The starting design was a 113-residue nanobody (VHH) that sat against a surface made mostly of loops on magnesium-dependent phosphatase-1 from unclassified Betaproteobacteria. All structures and binding outcomes described here were computed, and none was measured in an assay.

Target sequence: MKPYKNKKVIFDLDKTIWNCFDKHKNEIWAKQLVPPFKLESSGNVVDDVGNFCQLRSDVGYFVSEVNSRGIEISFLSVGARLNLPMEFQPSYLLLKKFGLLNFFQGDNKLLYKTARKINFLSDDIFYIFIDDSESVLSDLELKQNVLAIDAKNITTWMGLIKKVDNVLNKID

Starting design: QVQLQESGGGLVQAGGSLRLSCAASGNTSDLLFMGWYRQAPGKEREFVAAITRSGVTFYADSVKGRFTISRDNAKNTVYLQMNSLKPEDTAVYYCASINTEYWGQGTQVTVSS

This is the structural model for those sequences.
Amino acid sequence: MKPYKNKKVIFDLDKTIWNCFDKHKNEIWAKQLVPPFKLESSGNVVDDVGNFCQLRSDVGYFVSEVNSRGIEISFLSVGARLNLPMEFQPSYLLLKKFGLLNFFQGDNKLLYKTARKINFLSDDIFYIFIDDSESVLSDLELKQNVLAIDAKNITTWMGLIKKVDNVLNKID
Amino acid sequence: QVQLQESGGGLVQAGGSLRLSCAASGNTSDLLFMGWYRQAPGKEREFVAAITRSGVTFYADSVKGRFTISRDNAKNTVYLQMNSLKPEDTAVYYCASINTEYWGQGTQVTVSS
Repeated sequence: MKPYKNKKVIFDLDKTIWNCFDKHKNEIWAKQLVPPFKLESSGNVVDDVGNFCQLRSDVGYFVSEVNSRGIEISFLSVGARLNLPMEFQPSYLLLKKFGLLNFFQGDNKLLYKTARKINFLSDDIFYIFIDDSESVLSDLELKQNVLAIDAKNITTWMGLIKKVDNVLNKID
Repeated sequence: QVQLQESGGGLVQAGGSLRLSCAASGNTSDLLFMGWYRQAPGKEREFVAAITRSGVTFYADSVKGRFTISRDNAKNTVYLQMNSLKPEDTAVYYCASINTEYWGQGTQVTVSS
């Protein structure tokens, strides 16, 4: 097998990096949030109408550690509102409000409707792709250049960094 | 159910101005994030401007500085003041509730050179 040209980490957003809720604690998607956003002392972000989102414990540490290794990070999520520019999308604004946007320096995409995420991947790059969706994970398993990580099975994000290091070292 | 009705479109000379209105009726309590979109013939519908209930505004780069979105929450009405109009602004303009994805039926704006 020939060496890959590069190695990248791709994140889904909802239920992978954060969980969002309405004011009655029913689960909602970040695209349902209404700007402006406020970061509370708890670390939660609250929108204009009382919806709130919580980062998953230690996900910020993981993102920072992957970035410090010089590995390009991007997000690829089905979470866009209709034809709204990226910088105005609630999901984008939420990532910025959590202070994580600067780590996502790769080719970030918010998709308006269901699209197959594998169509956005190159065959000459190795991806670590972290997602909570069974249908996305099933598609990704068809690709030899992708390590699909089910976000539902992450016990700690801090523990995941060693697994990432081991995998990336083996494909060199 | 919510209905959105646009008005104020028409024919105008380049450099002119128009003010579009979007009146909402029905159950309007969930109209928290409102916007204007436009669609020129043969093109996809594109974002123009948006405003939240609290008055935070967003503009496409192509209209920034020329268009102003505003709202009157007591009247459940959103406005688009369009100044310095150009022929490329010619389109059907749609009002939308972004957070609930309701759409108006559109109003034609035609800018002649």

Residues are numbered sequentially along each chain, not by an antibody scheme. In the binder's CDR1, L32 lay against target V34 and V49, and F33 against target P35 and L84. In CDR2, T52 and F58 met target P35, F58 also reached target F88, V56 touched target P36, and S54 hydrogen-bonded to target D48. CDR3 gathered around target R81 through packing by I98, a backbone hydrogen bond from N99 and a salt bridge from E101. Framework residues Y37, R45, F47 and W103 together covered target L82 to P85 and F88.

## Mutant 1: N99Y

Introducing N99Y into the binder was predicted to improve binding. The tyrosine kept the backbone hydrogen bond to target R81, packed against that residue and added a hydrogen bond to the backbone of target L33. Its longer reach presumably outweighed losses elsewhere: binder L32 left target V49, and binder Y37 lost its hydrogen bond to the backbone of target L82. This mutant became the running best.

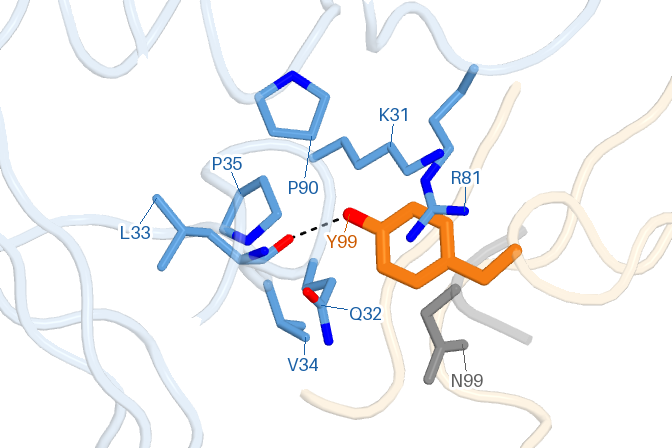
N99Y near target L33 and R81, with the old side chain in gray, the new one in orange and target residues in blue. Only one of the repeated predictions is pictured each time, with dashes for its possible hydrogen bonds; the text goes by what most predictions agree on, which may be fewer bonds.

## Mutant 2: T52D

Predicted affinity following T52D turned out far lower. Threonine had rested on target P35, whereas the aspartate mutant could not be placed reliably on the target. A charge beside the nonpolar proline ring was probably costly to shield from water. T52 was retained.

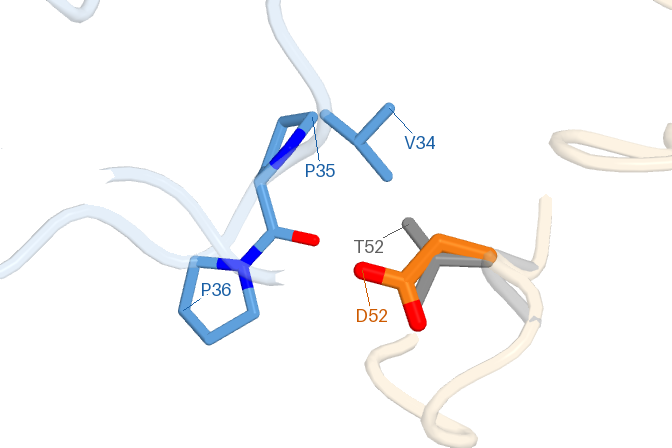
T52D laid onto the earlier design's pose, beside target V34, P35 and P36.

## Mutant 3: Y99P

Y99P was computed to give a much worse binder and was dropped. The tyrosine had engaged target L33 and R81, but no dependable binding mode emerged with proline. Proline lacks both the aromatic side chain and a backbone NH, and it restricts loop geometry, any of which might have unsettled CDR3.

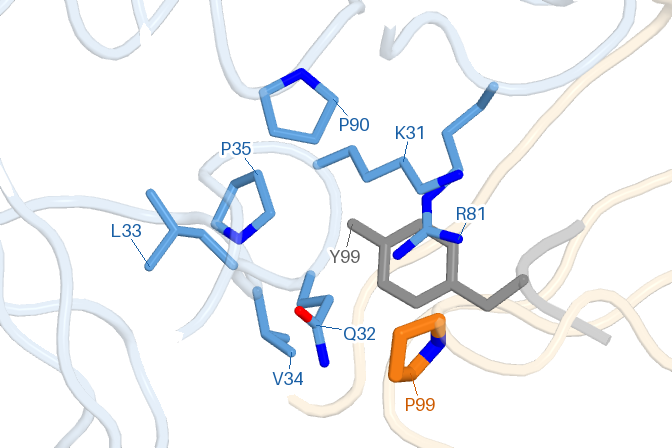
Y99P with target L33, V34 and R81.

## Mutant 4: S54K/Y99W/E101V

For the S54K/Y99W/E101V mutant, modelled affinity declined sharply. In the running best, the original side chains had hydrogen-bonded to target D48, the L33 backbone and Y112, respectively. The mutant had no well-defined position on the target and was discarded. Disrupting those bonds was a plausible cause, although no single replacement could be blamed.

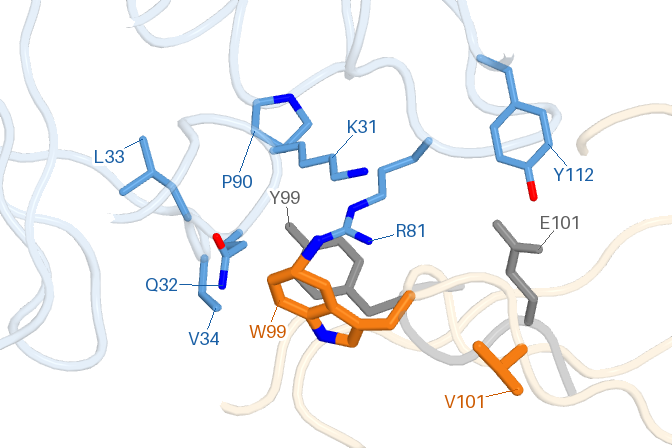
Y99W and E101V with target L33, R81 and Y112.

## Mutant 5: L32Y/F33W/Y99N

Judged against the running best, L32Y/F33W/Y99N conferred improved predicted binding. Y32 reached target V49 as well as V34, and W33 spanned target P35, L84 and P90, where phenylalanine had met only L84. The restored N99 merely grazed target V34 and R81. Binder R45 regained a backbone hydrogen bond to target N83, E101 traded its hydrogen bond to target Y112 for the salt bridge with R81, and F58 lost a contact with target L93.

The broad indole plausibly suited this patch of prolines and leucine, but its share of the gain was not isolated. All three replacements were carried forward.

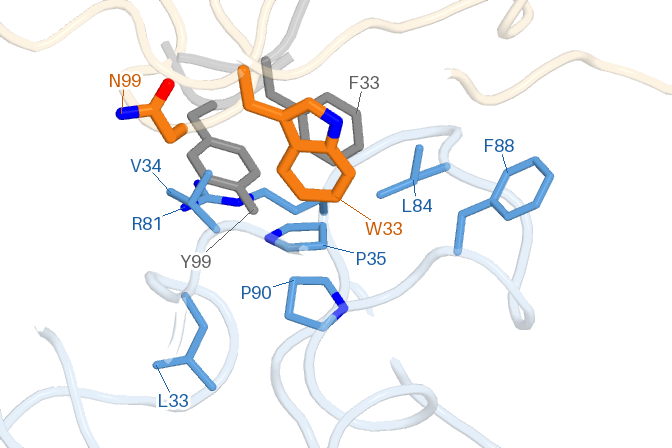
Y99N and F33W with target P35, R81, L84 and P90.

## Mutant 6: F58L

With F58L introduced, binding was expected to weaken. Phenylalanine had bridged target P35 and F88, while leucine reached only F88. The smaller side chain apparently could not span the gap, and F58 was kept.

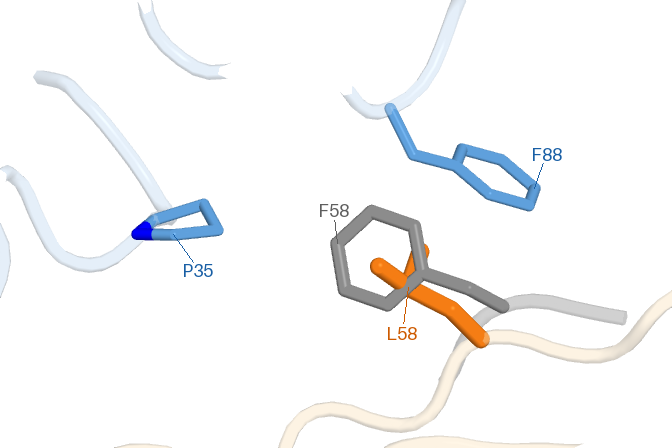
F58L beside target P35 and F88.

## Mutant 7: Y32F

Computed affinity after Y32F turned out essentially unchanged. Either ring lay against target V34 and V49, suggesting that the hydroxyl added little beside these valines. The running best kept Y32.

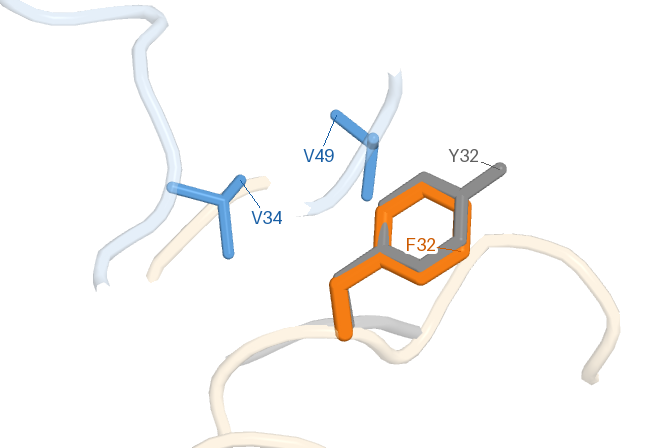
Y32F beside target V34 and V49.

## Mutant 8: W33V/T52V/S54R

The prediction marked W33V/T52V/S54R as a far poorer binder. W33 had covered target P35, L84 and P90, T52 had touched target P35, and S54 had bonded to target D48. No credible complex was obtained, and the mutant was set aside. Removing the indole may have dominated, but the other replacements could also have contributed.

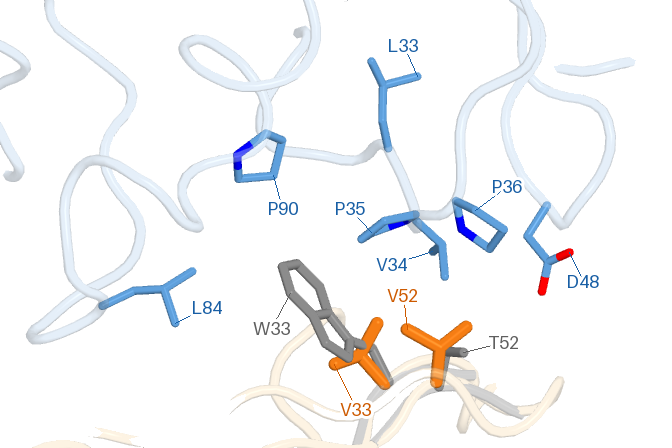
W33V and T52V laid onto the earlier design's pose, near target P35, L84 and P90.

## Mutant 9: W33R/T52F/N99W

For W33R/T52F/N99W, predicted affinity fell steeply. W33 and T52 had shared target P35, while N99 had only brushed the target. The mutant's placement was too uncertain to assign new contacts. A charge facing the nonpolar patch or crowding by the new rings could have been responsible, and none of the replacements was kept.

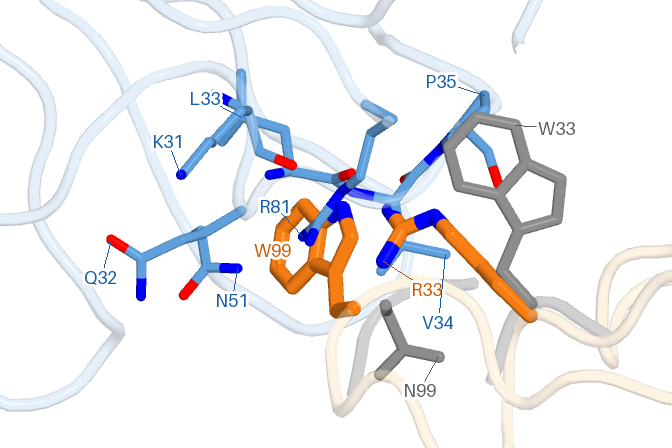
W33R and N99W laid onto the earlier design's pose, near target V34, P35 and R81.

## Mutant 10: W33L/T52S/F58E

Relative to the running best, W33L/T52S/F58E conferred greatly diminished binding in the model. All three original residues had leaned on target P35, and the mutant found no convincing orientation. Shrinking two side chains and charging the third probably stripped nonpolar cover from that proline. The running best stood.

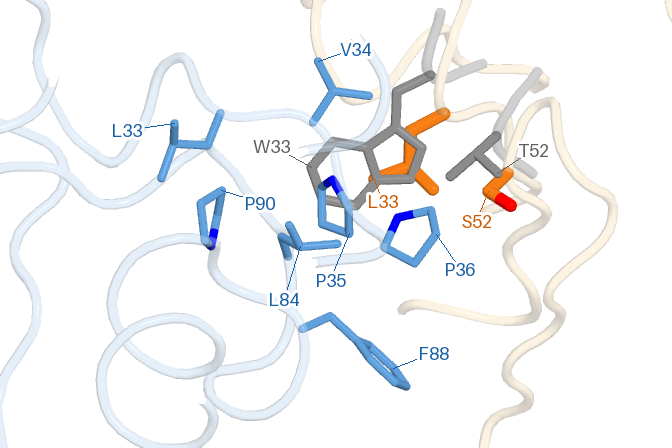
W33L and T52S with target P35, L84 and P90.

## Mutant 11: Y32I

When Y32I was introduced, binding was predicted to stay about the same. Isoleucine preserved the contacts with target V34 and V49, and binder W33 additionally reached target V34. Together with Y32F, this suggested that position 32 needed nonpolar surface but not necessarily a ring. Y32 remained in place.

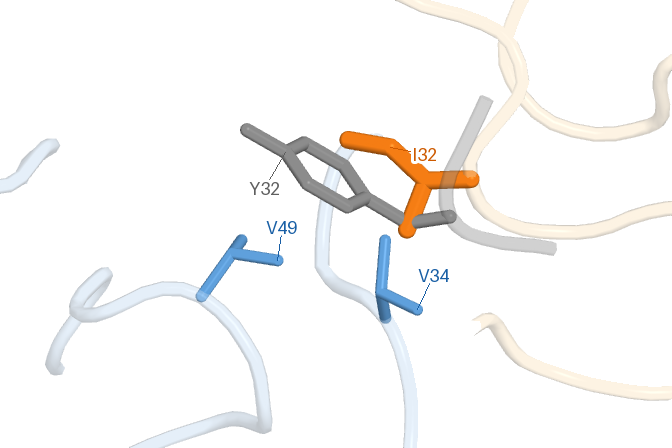
Y32I beside target V34 and V49.

## Mutant 12: N99A

Modelled affinity following N99A came out lower. Asparagine had made only glancing contact with target V34 and R81, whereas alanine formed a backbone hydrogen bond to R81. The contacts therefore did not explain the decline. N99 was retained.

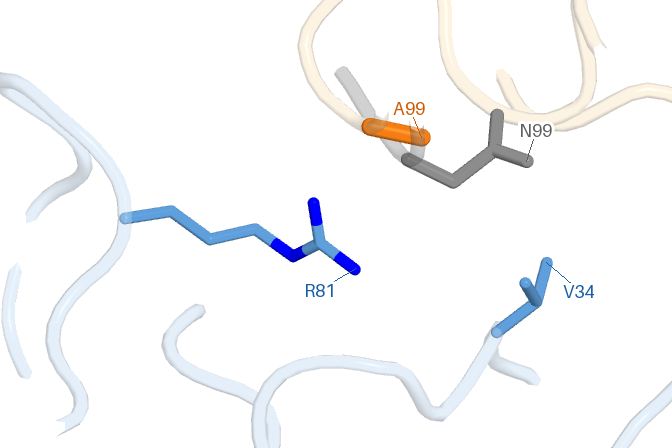
N99A beside target V34 and R81.

## Mutant 13: Y32L/F58W/E101Q

Y32L/F58W/E101Q was predicted to be a much weaker binder and was not adopted. L32 still met target V34 and V49, and W58 still met target P35 and F88. Neutral Q101, however, lost the salt bridge and scarcely reached target R81. Binder S54 also lost its hydrogen bond to target D48, although T52 gained contact with target P36. The polar losses offered the likeliest explanation, but the replacements were not separated.

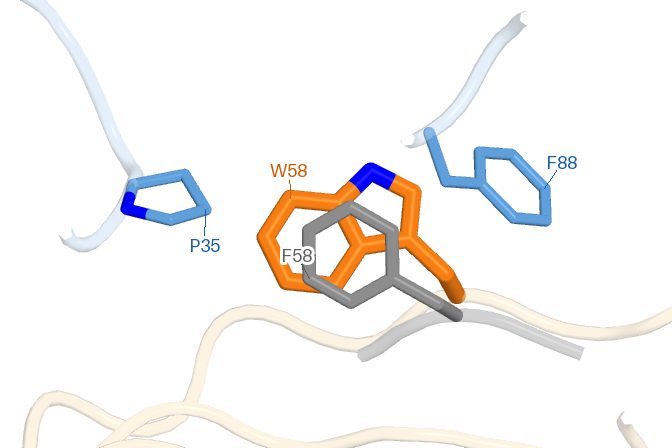
F58W beside target P35 and F88.

## Mutant 14: A96V

For the A96V mutant, computed affinity improved. Alanine at this CDR3 position had made no consistent target contact, and valine itself only skimmed target L82. Around it, binder Y37 shifted from target N83 to L82, and binder I98 gained contacts with target L82 and L84. The added bulk may thus have acted indirectly, settling its neighbours against the target leucines. This mutant became the running best.

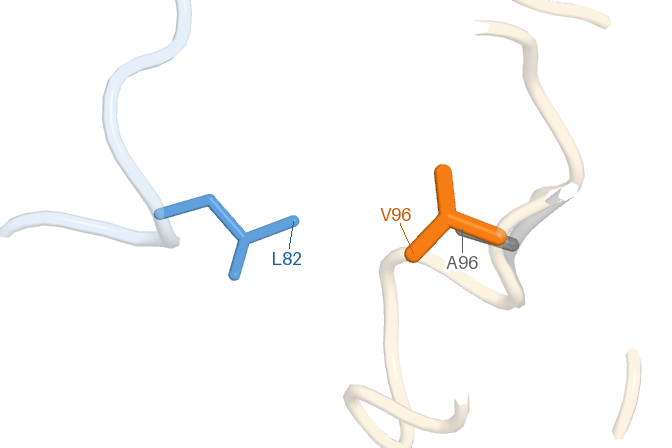
A96V beside target L82.

## Mutant 15: S54E/F58W/I98M

Compared with the running best, S54E/F58W/I98M conferred far weaker predicted binding. E54 put a negative charge near target D48, where serine had offered a hydrogen bond. W58 kept target P35 and F88, and M98 kept target L82 and L84 while meeting R81 through a backbone hydrogen bond. Binder Y32, T52 and V56 came away from target V34, P35 and P36, respectively, although N99 gained contact with target V34. Charge repulsion might have displaced this side of the interface, but S54E was not tested alone. The mutant was discarded.

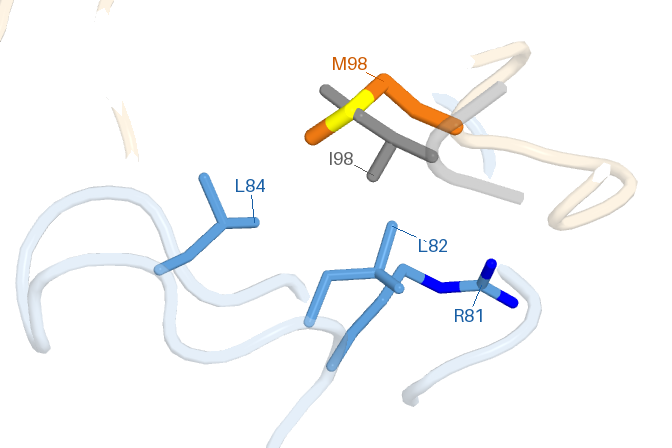
I98M with target R81, L82 and L84.

## Mutant 16: T52S/F58Y/N99A

Introducing T52S/F58Y/N99A was expected to weaken binding greatly. S52 only grazed target P35 and P36, Y58 held target F88 but lost P35, and position 99 remained peripheral. Binder Y32, S54 and I98 lost their contacts with target V34, D48 and L84, respectively, while Y37 regained target N83. Looser packing around target P35 may have added to the cost seen earlier for N99A alone. The running best was unchanged.

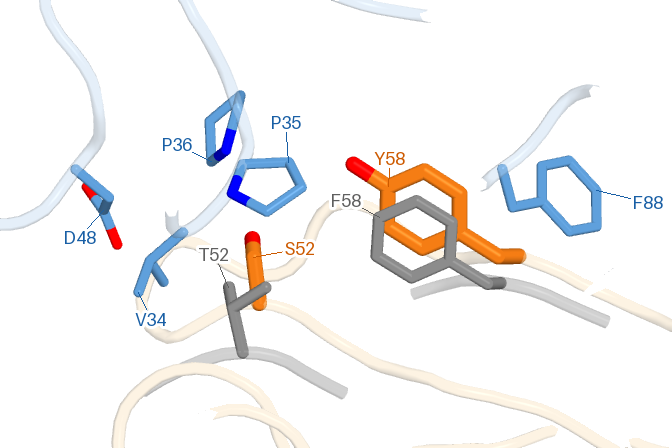
F58Y and T52S with target P35, P36 and F88.

## Mutant 17: W33L

Predicted affinity following W33L turned out much lower. Leucine gave up the indole's contacts with target P35, L84 and P90 and only just reached target R81. Binder T52 also left target P35, and the salt bridge from E101 to target R81 disappeared. This single replacement suggested that nonpolar character was insufficient here without the breadth of an aromatic ring. W33 was kept.

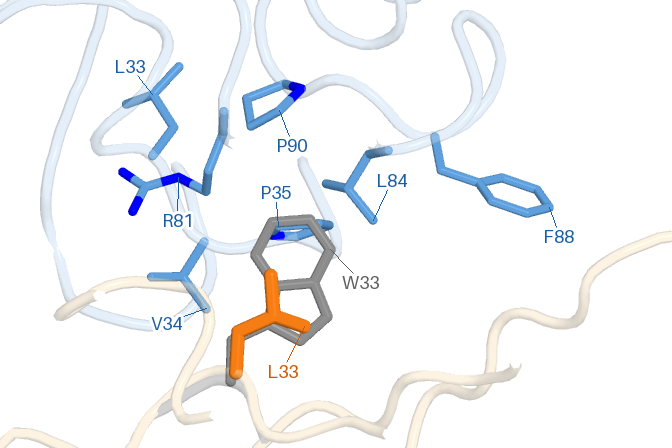
W33L with target P35, R81, L84 and P90.

## The final design

The overall best was mutant 14, which differed from the start by L32Y/F33W/A96V. It was predicted to bind far better than the starting design, and its interface was modelled with confidence.

Final design: QVQLQESGGGLVQAGGSLRLSCAASGNTSDLYWMGWYRQAPGKEREFVAAITRSGVTFYADSVKGRFTISRDNAKNTVYLQMNSLKPEDTAVYYCVSINTEYWGQGTQVTVSS

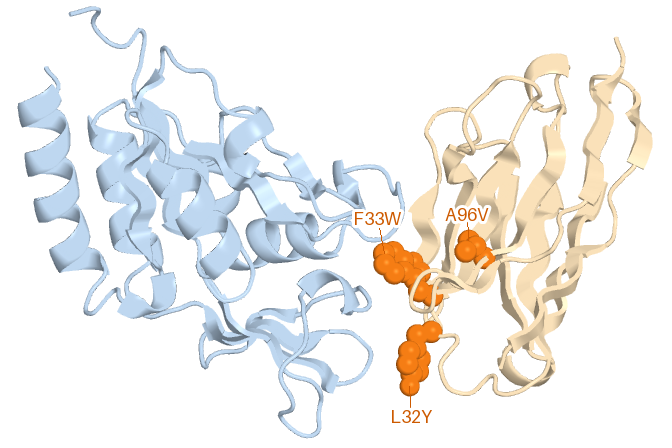
The final complex, with the target in pale blue, the binder in pale orange and the side chains changed by L32Y/F33W/A96V as orange spheres.

## What the target favored

The predictions favored broad nonpolar cover over target P35, L84, F88 and P90. In the binder, this meant a large aromatic at position 33, with tryptophan in the best design, supported by compact, uncharged T52 and by F58 bridging target P35 and F88. Position 32 was more permissive, accepting tyrosine, phenylalanine or isoleucine against the target valines. Valine was preferred to alanine at position 96, apparently helping Y37 and I98 onto target L82. Framework R45, F47 and W103 also contacted the target but were never varied.

The favored designs kept a small hydrogen-bond donor, S54, facing target D48 and an acid, E101, near target R81 and Y112, although these positions were changed only in combinations. At position 99, tyrosine outperformed asparagine in the starting design but was not tried alongside W33. The predictions argued against shrinking binder W33 or F58, placing aspartate at 52, or using proline or alanine at 99. Less directly, they disfavored a long charged side chain at 54 and removal of the charge at 101.